Q: The target is a bacterial CheW-like domain-containing protein, and the binder is a nanobody.

Target sequence: MMFLYVRVGNRDVALRLEDVEEVVKKKTLTPIPLSPPGFEGVMLLRGSPVPVYSLSSIMGEEKGEGKIVVVLKEKRGLLVDEVLGIKKGEPTPLSGSELASGTLGDTVVLDIEKIKRRIKW

Starting binder: QVQLVETGGGLVQPGGSLRLSCTASGFLSDYLLRTWYRQAPGKQRELVAVILLLNNDKNYTDSVRGRFTISRDNTKNMVYLQMNSLKPEDTAVYYCNVRLPSSWGQGTQVTVSS

Backbone model:
């Protein structure tokens, strides 16, 4: 199984590549008044609106430069600081985590379904 | 408006080689991920190869590792899939980087048969 490795603050995490639709440089984000913490705004991607959320805010990590948007298949974006690469692996399951499904060595694999619940797509 | 066009498919004997090309019309400088997918009749579309343009990091599904090579030509805004040692199970329609909201493109047919 393939994973996209990203940096968020001082931490590296992994996303399942099959959940990722695109990886794009951040474009102009249009803010929405009264949006919840962690919502960064709406980005237009080929004319389609993509709501973008700060992955550092979701994870409670330090804010970084936030230059890259990882677009998920549900047409939502996660703002991350860097994209590090693509690696194969078989995660060790992790139970009881609010955001994660497993680990690849020292790297946490985020669970998109748990993230969706945290931010109430 | 961005369109991705796959070319280079065809009929080839087992053990043969083909080179697929993915040509972009329009502006793609913000898109950092290029992928090749394939879909055989009656099967789910599967990822074949991926390249991250930021650092040329590459990866492949196990069934093609060592036989297929993804690459790019920055001067022509093109991405390639070099397919060597082709097998009948590689027979499929091949698509590049087409998970845009509008639709998958037409793809290019690869048929490996004696």
């Amino acid at each position: 199984m393939m994973f996209l490795y990203v940096r968020v603050g001082n931490r590296d995490v992994a996303l399942r590549l099959e959940d990722v639709e695109e990886v794009v440089k951040k474009k102009t984000l249009t803010p929405i008044p009264l949006s919840p913490p962690g919502f960064e705004g709406v980005m237009l991607l080929r004319g389609s609106p993509v709501p973008v959320y700060s992955l550092s805010s979701i994870m409670g990590e330090e804010k970084g430069e936030g230059k890259i948007v990882v677009v998920l298949k549900e047409k939502r974006g996660l703002l991350v600081d860097e994209v590090l690469g693509i690696k194969k692996g078989e995660p060790t399951p992790l139970s009881g985590s609010e955001l994660a499904s497993g680990t690849l060595g020292d790297t946490v694999v985020l669970d998109i379904e748990k993230i969706k619940r945290r931010i109430k797509w | 408006q961005v369109q991705l066009v796959e070319t280079g498919g065809g009929l080839v004997q087992p053990g043969g080689s083909l080179r697929l090309s993915c040509t972009a019309s329009g502006f793609l400088s913000d898109y950092l991920l290029r992928t090749w997918y394939r879909q055989a009749p009656g099967k789910q579309r599967e990822l074949v190869a991926v390249i991250l343009l930021l650092n040329n990091d590459k990866n492949y599904t196990d069934s093609v590792r060592g036989r297929f090579t993804i690459s790019r030509d920055n001067t022509k805004n093109m991405v390639y899939l070099q397919m060597n040692s082709l097998k009948p199970e590689d027979t499929a329609v091949y698509y590049c980087n087409v998970r845009l909201p509008s639709s998958w493109g037409q793809g290019t047919q690869v048929t490996v048969s004696s």

A: All structures and outcomes here are computed predictions, unverified by experiment.

Q: Numbering each chain sequentially, do S to D at position 29, D to P at 30, L to Q at 52 and R to Y at 99 make the binder less effective?

A: Yes, far less, by prediction. The variant cannot be placed reliably. Proline lacks a backbone NH and D30's charge, so it may disrupt the hydrogen bond to target K25 and the salt bridge to target K27, but the four mutations share the blame.

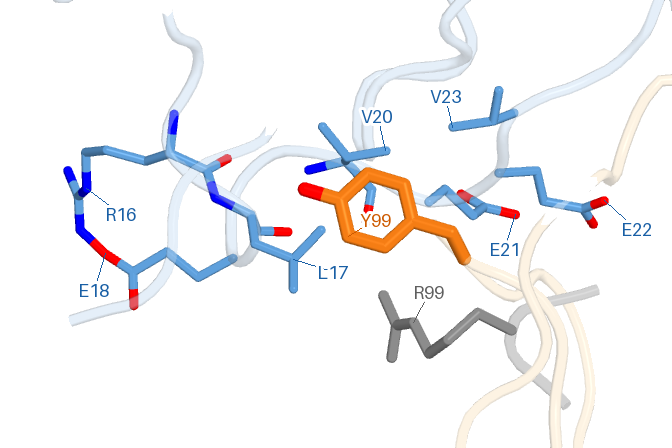
R99Y overlaid on the earlier pose near target E21 and E22, with the old side chain gray, the new one orange and target residues blue. Dashes in these pictures mark polar contacts in a single prediction; the text counts only contacts that most of the models share.

Q: Say whether L to I at position 52 raises predicted binding.

A: It doesn't; binding is flat. In CDR2, L52 rests against target V83, and isoleucine also reaches G85 and I86. Either hydrophobic shape seems to serve. The starting design remains the running best.

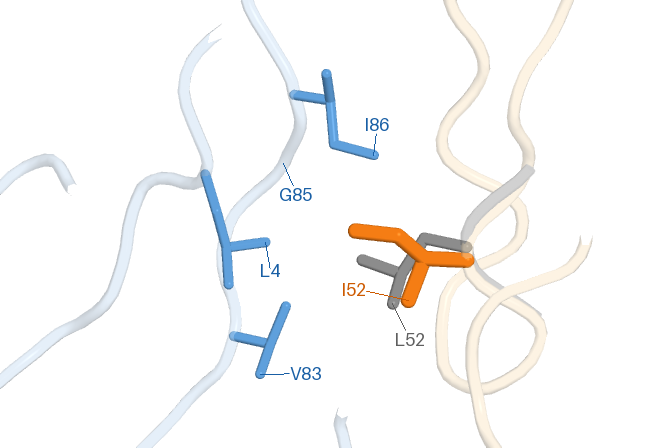
L52I beside target V83, G85 and I86.

Q: Rate D to M at position 30 plus N to W at 59 for affinity.

A: Negative, the model predicts, with no dependable pose. Methionine cannot keep the salt bridge to target K27, and bulky tryptophan replaces a hydrogen bond partner of the target's I86 backbone. Either could be responsible.

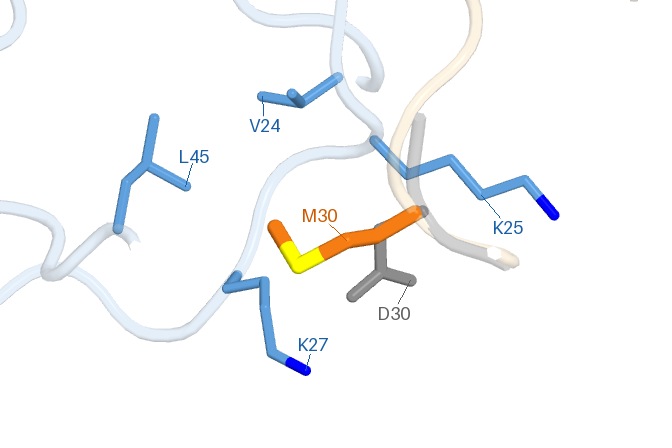
D30M near target K25 and K27.

Q: Is D to E at position 30 an upgrade or a downgrade?

A: Neither; a predicted sideways move, so D30 stays. Glutamate loses the backbone hydrogen bond to target K25 but keeps the salt bridge to K27, suggesting that either acid suits this CDR1 position.

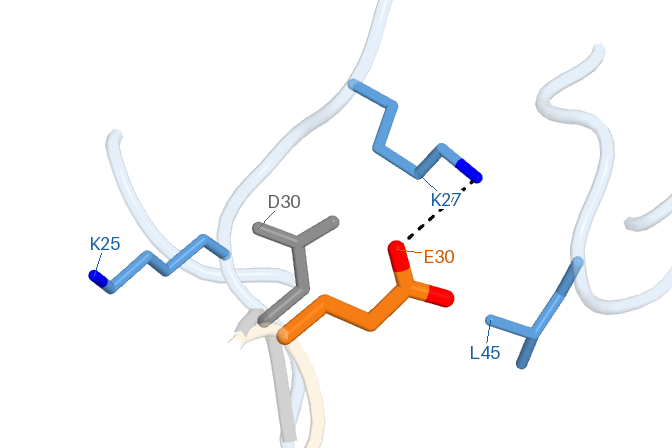
D30E beside target K25 and K27.

Q: Briefly: R to S at position 99 and binding?

A: Improves it, in the model. In CDR3, R99 lies against target E21, with its positive charge near target K73. Serine contacts target E22 instead, while binder L100 settles against target L17 and V20 and forms a backbone hydrogen bond with E21. The smaller residue probably lets the loop sit closer. This becomes the running best.

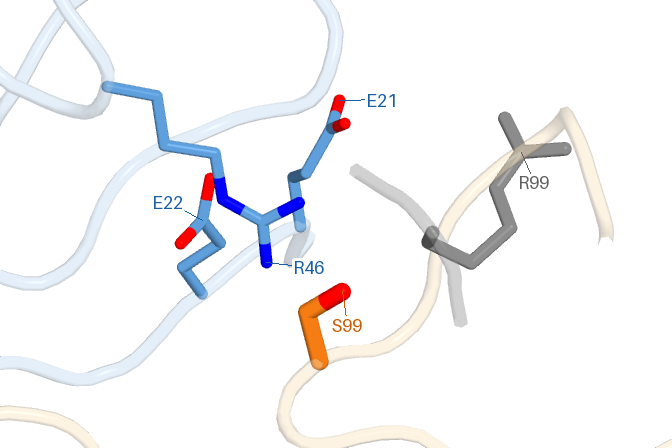
R99S near target E21 and E22, with the old binder overlaid on the new pose.

Q: Do Y to I at position 31, L to V at 32, L to F at 54 and L to V at 100 make the binder less effective?

A: Yes, far less is the prediction, and the pose becomes uncertain. Y31 covers target E22, V24, L45 and R46, while L32 covers V23, V24, K25 and I68. Smaller residues may leave gaps there, though no mutation is isolated.

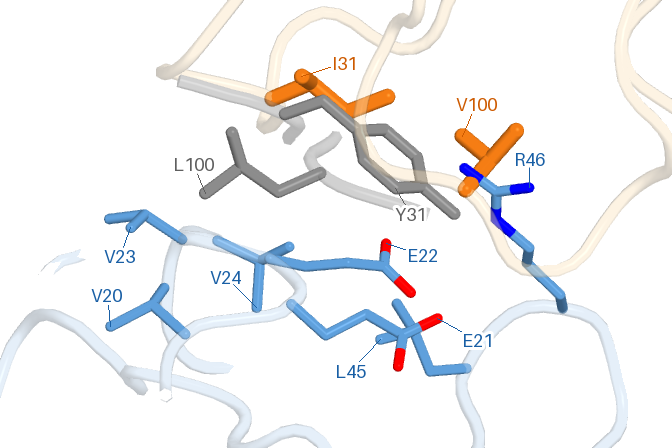
L100V and Y31I overlaid on the earlier pose near target V20, E21, V24 and L45.

Q: Say whether L to R at position 100 raises binding.

A: It doesn't; it lowers predicted binding. Arginine keeps the backbone bond with target E21 and gains one to E18's backbone, but leaves L17 and brings positive charge near K73. In this loop, the trade apparently doesn't pay.

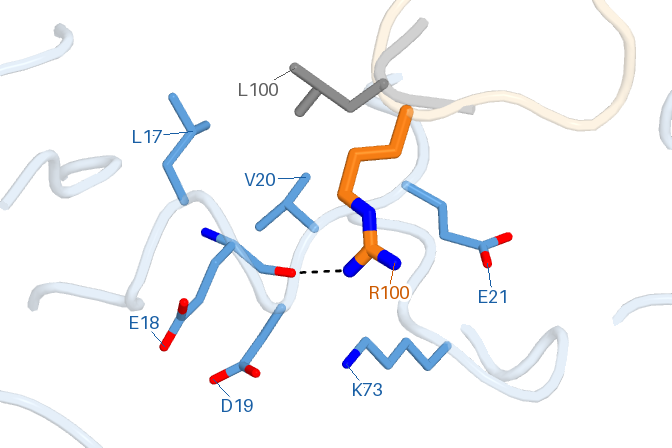
L100R among target L17, E18, E21 and K73.

Q: Rate S to V at position 29 plus L to N at 33 for affinity.

A: Strongly negative, by prediction, with no trustworthy placement. S29 bonds to target K25 through its backbone, and L33 leans on target V23. Polar asparagine may suit that hydrophobic contact poorly, or branched valine may distort CDR1.

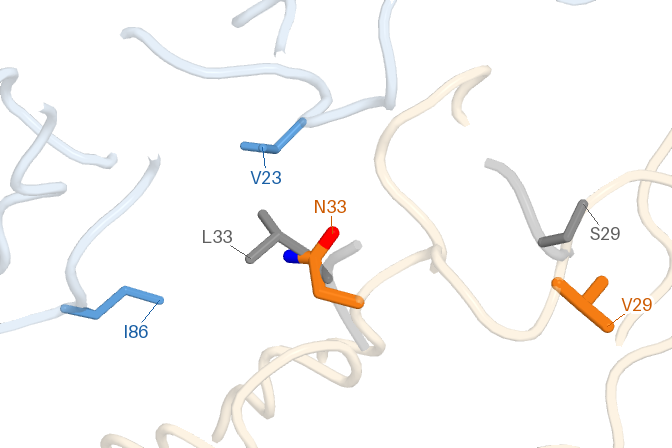
L33N and S29V overlaid on the earlier pose, with target V23 and I86.

Q: Is N to R at position 59 an upgrade or a downgrade?

A: A large predicted downgrade, leaving the binder without a settled pose. In CDR2, N59 touches target M2 and hydrogen bonds to the I86 backbone. Arginine is probably too long for that arrangement, and its charge may be unwelcome near target K88.

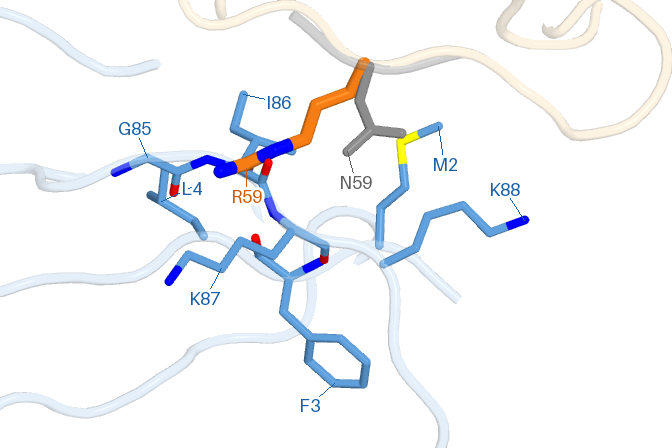
N59R overlaid on the earlier pose near target M2, I86 and K88.

Q: Briefly: L to D at position 32 and binding?

A: Severely impairs it in the model, which finds no convincing placement. L32 pairs its backbone with target V23 and nestles among V23, V24, K25 and I68. Burying a charge on that largely hydrophobic patch is likely costly.

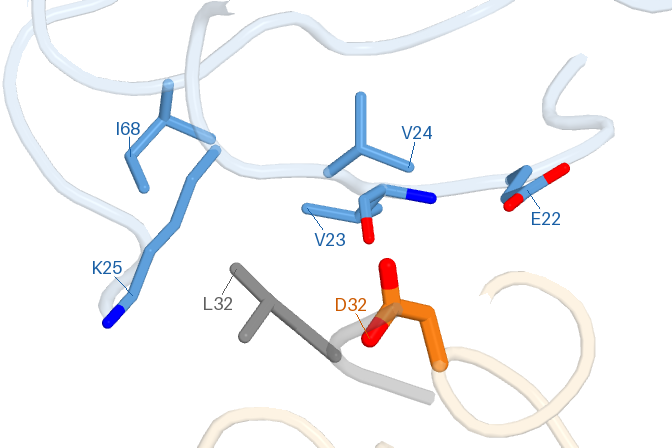
L32D near target V23, V24, K25 and I68.

Q: Does P to R at position 101 make the binder less effective?

A: No, it is predicted to be more effective. Proline only grazes target E21, whereas arginine lies along E18, E21 and K73 and hydrogen bonds to E18's backbone. Binder S99 and S102 also gain hydrogen bonds to E21. A long, positive side chain plausibly suits these glutamates, and removing proline may free the loop. This is the new running best.

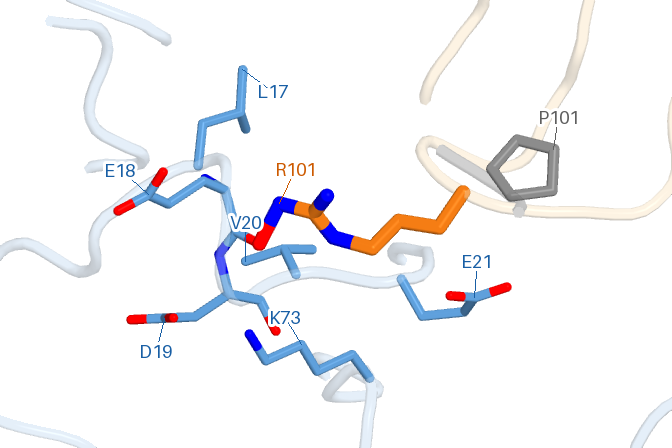
P101R beside target E18, E21 and K73.

Q: Say whether S to G at position 99 plus L to R at 100 raises binding.

A: It doesn't; predicted binding falls. Glycine gives up serine's hydrogen bonds to target E21, and binder S102 loses its bond too. R100 leaves target L17 and V20 and sits near K73. These losses may explain the drop in this setting.

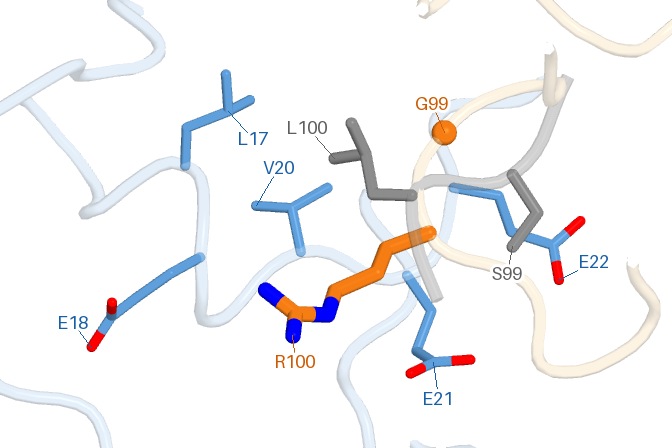
L100R and S99G near target L17, V20 and E21.

Q: Rate N to I at position 55, D to Y at 57, S to E at 99 and R to N at 101 for affinity.

A: Strongly negative in the prediction, with the pose unresolved. All four original residues hydrogen bond to the target's backbone, at L84, I86, E21 and E18 respectively. E99 may also repel target E21, but the effects cannot be separated.

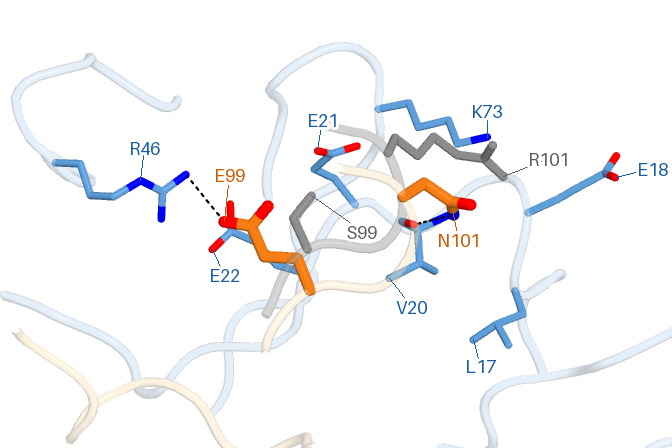
R101N and S99E near target E18, E21 and E22.

Q: Is L to M at position 33 plus L to T at 54 an upgrade or a downgrade?

A: A predicted upgrade. Flexible methionine keeps the contact with target V23 and extends to E22. Threonine sits against target V83, which leucine only brushes, and binder L52 gains target G85 and I86. The fit seems snugger, though neither mutation can claim sole credit. Both enter the running best.

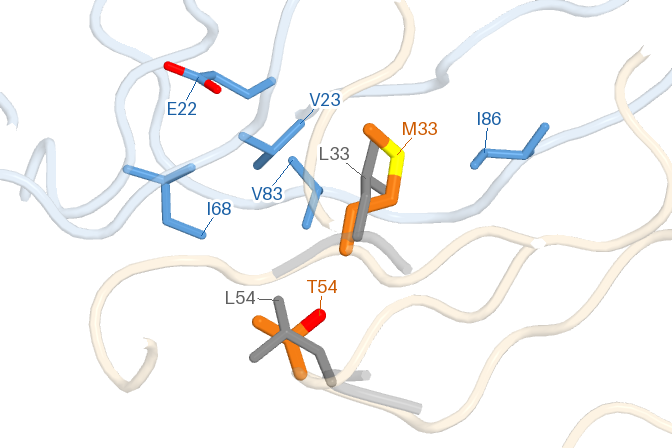
L33M and L54T beside target E22, V23 and V83.

Q: Briefly: L to R at position 100 on this background, and binding?

A: No appreciable effect is predicted, so L100 stays. Here arginine keeps contact with target L17, bonds to the L17 and V20 backbones and touches E18, but binder R101 loses E18. Gains and losses seem to cancel.

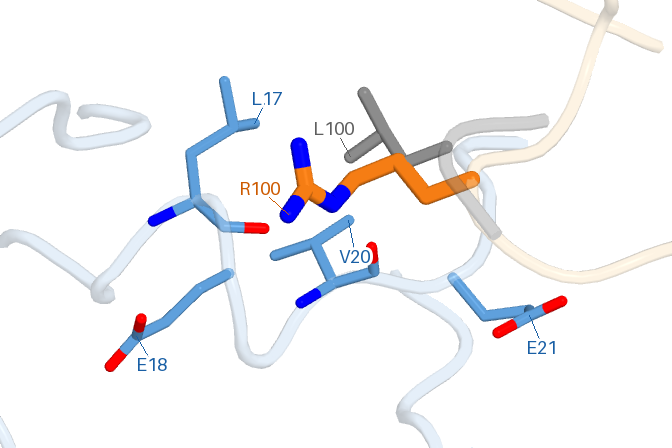
L100R beside target L17, E18, V20 and E21.

Q: Do D to N at position 57, K to S at 58, S to G at 99 and L to R at 100 make the binder less effective?

A: No, more effective by prediction, and all four join the running best. N57 keeps aspartate's contacts with target G85 and the I86 backbone, and S58 just brushes I86. G99 loses the hydrogen bonds to target E21. R100 takes over target E18, though it sits near K73, and binder R101 shifts to target E22.

The contacts don't clearly explain the gain. G99 with R100 fares worse on the earlier background, so the changes at 57 and 58, or the inherited M33 and T54, may matter.

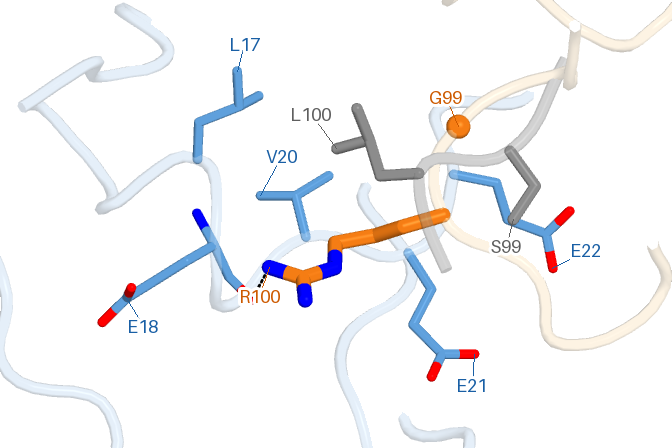
L100R and S99G near target E18, E21 and E22.

Q: Say whether L to A at position 28 plus L to T at 53 raises binding.

A: It doesn't; predicted binding is flat, and neither is kept. These positions make no lasting target contact before or after, which probably explains the tolerance, although binder Y31 and R100 loosen their contacts with target R46 and E18.

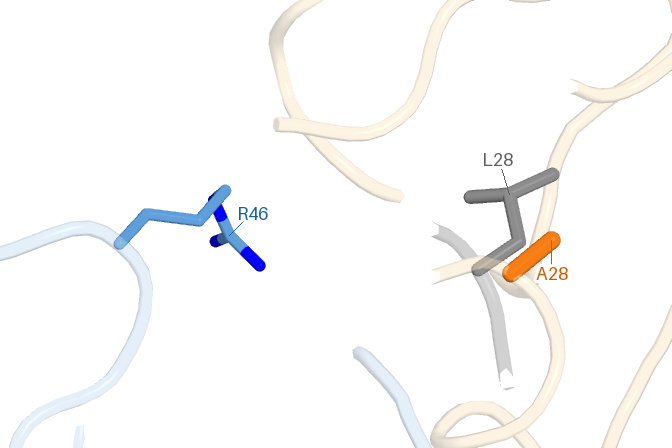
L28A with target R46.

Q: Rate F to W at position 27, L to V at 32, N to M at 55 and N to D at 59 for affinity.

A: Strongly negative, the model predicts. W27 gains target R46, but V32 no longer reaches K25 or I68. M55 touches target L84 and G85 but loses the hydrogen bond to L84's backbone, and D59 trades its backbone partner from I86 to K88. The lost contacts probably outweigh the new ones, with no single culprit established.

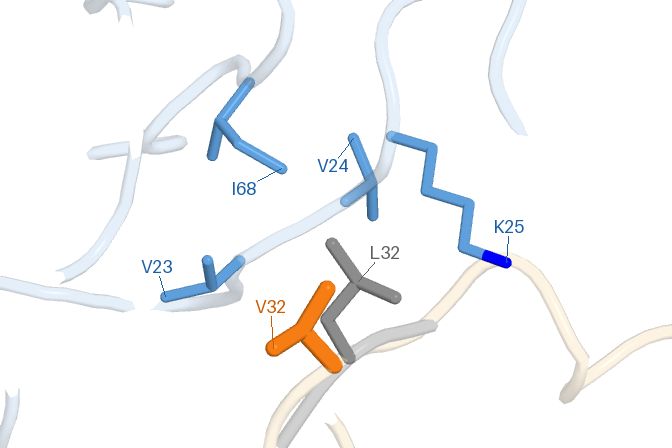
L32V beside target V23, V24, K25 and I68.

Q: Which design is best overall?

A: The one carrying L33M, L54T, D57N, K58S, R99G, L100R and P101R. It is predicted to bind far better than the start, with a confidently modelled interface.

Final binder: QVQLVETGGGLVQPGGSLRLSCTASGFLSDYLMRTWYRQAPGKQRELVAVILLTNNNSNYTDSVRGRFTISRDNTKNMVYLQMNSLKPEDTAVYYCNVGRRSSWGQGTQVTVSS

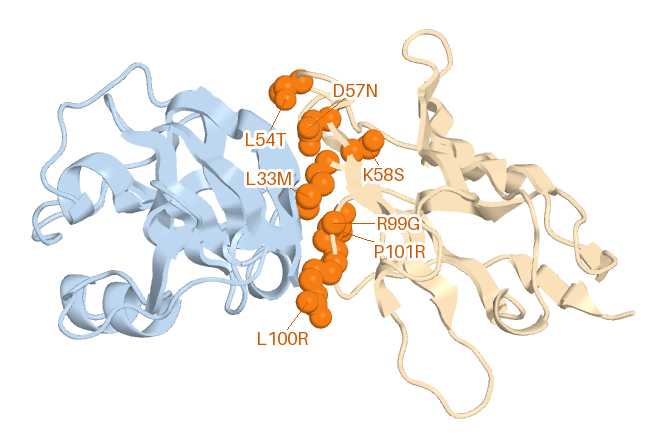
The whole final complex, with the target pale blue, the binder pale orange and side chains that differ from the start as orange spheres.

Q: What does this target want from a binder?

A: The predictions favor binder loops that hydrogen bond to the backbone of the target's strands, with hydrophobic side chains alongside. In CDR1, that means an acid at 30 for target K27, tyrosine at 31 over V24, L45 and R46, leucine at 32 reaching I68, and leucine or methionine at 33 against V23.

In CDR2, they favor leucine or isoleucine at 52 near target V83, and compact polar residues at 55, 57 and 59 for the L84 and I86 backbones. In the framework, binder D62 supplies a salt bridge to target K88.

In CDR3, they favor a small residue at 99, a backbone bond from 100 to target E21, and arginine at 101 near the target's glutamates. The value of arginine at 100 depends on the rest of the binder. The clearest things to avoid, by these predictions, are aspartate at 32 and arginine at 59.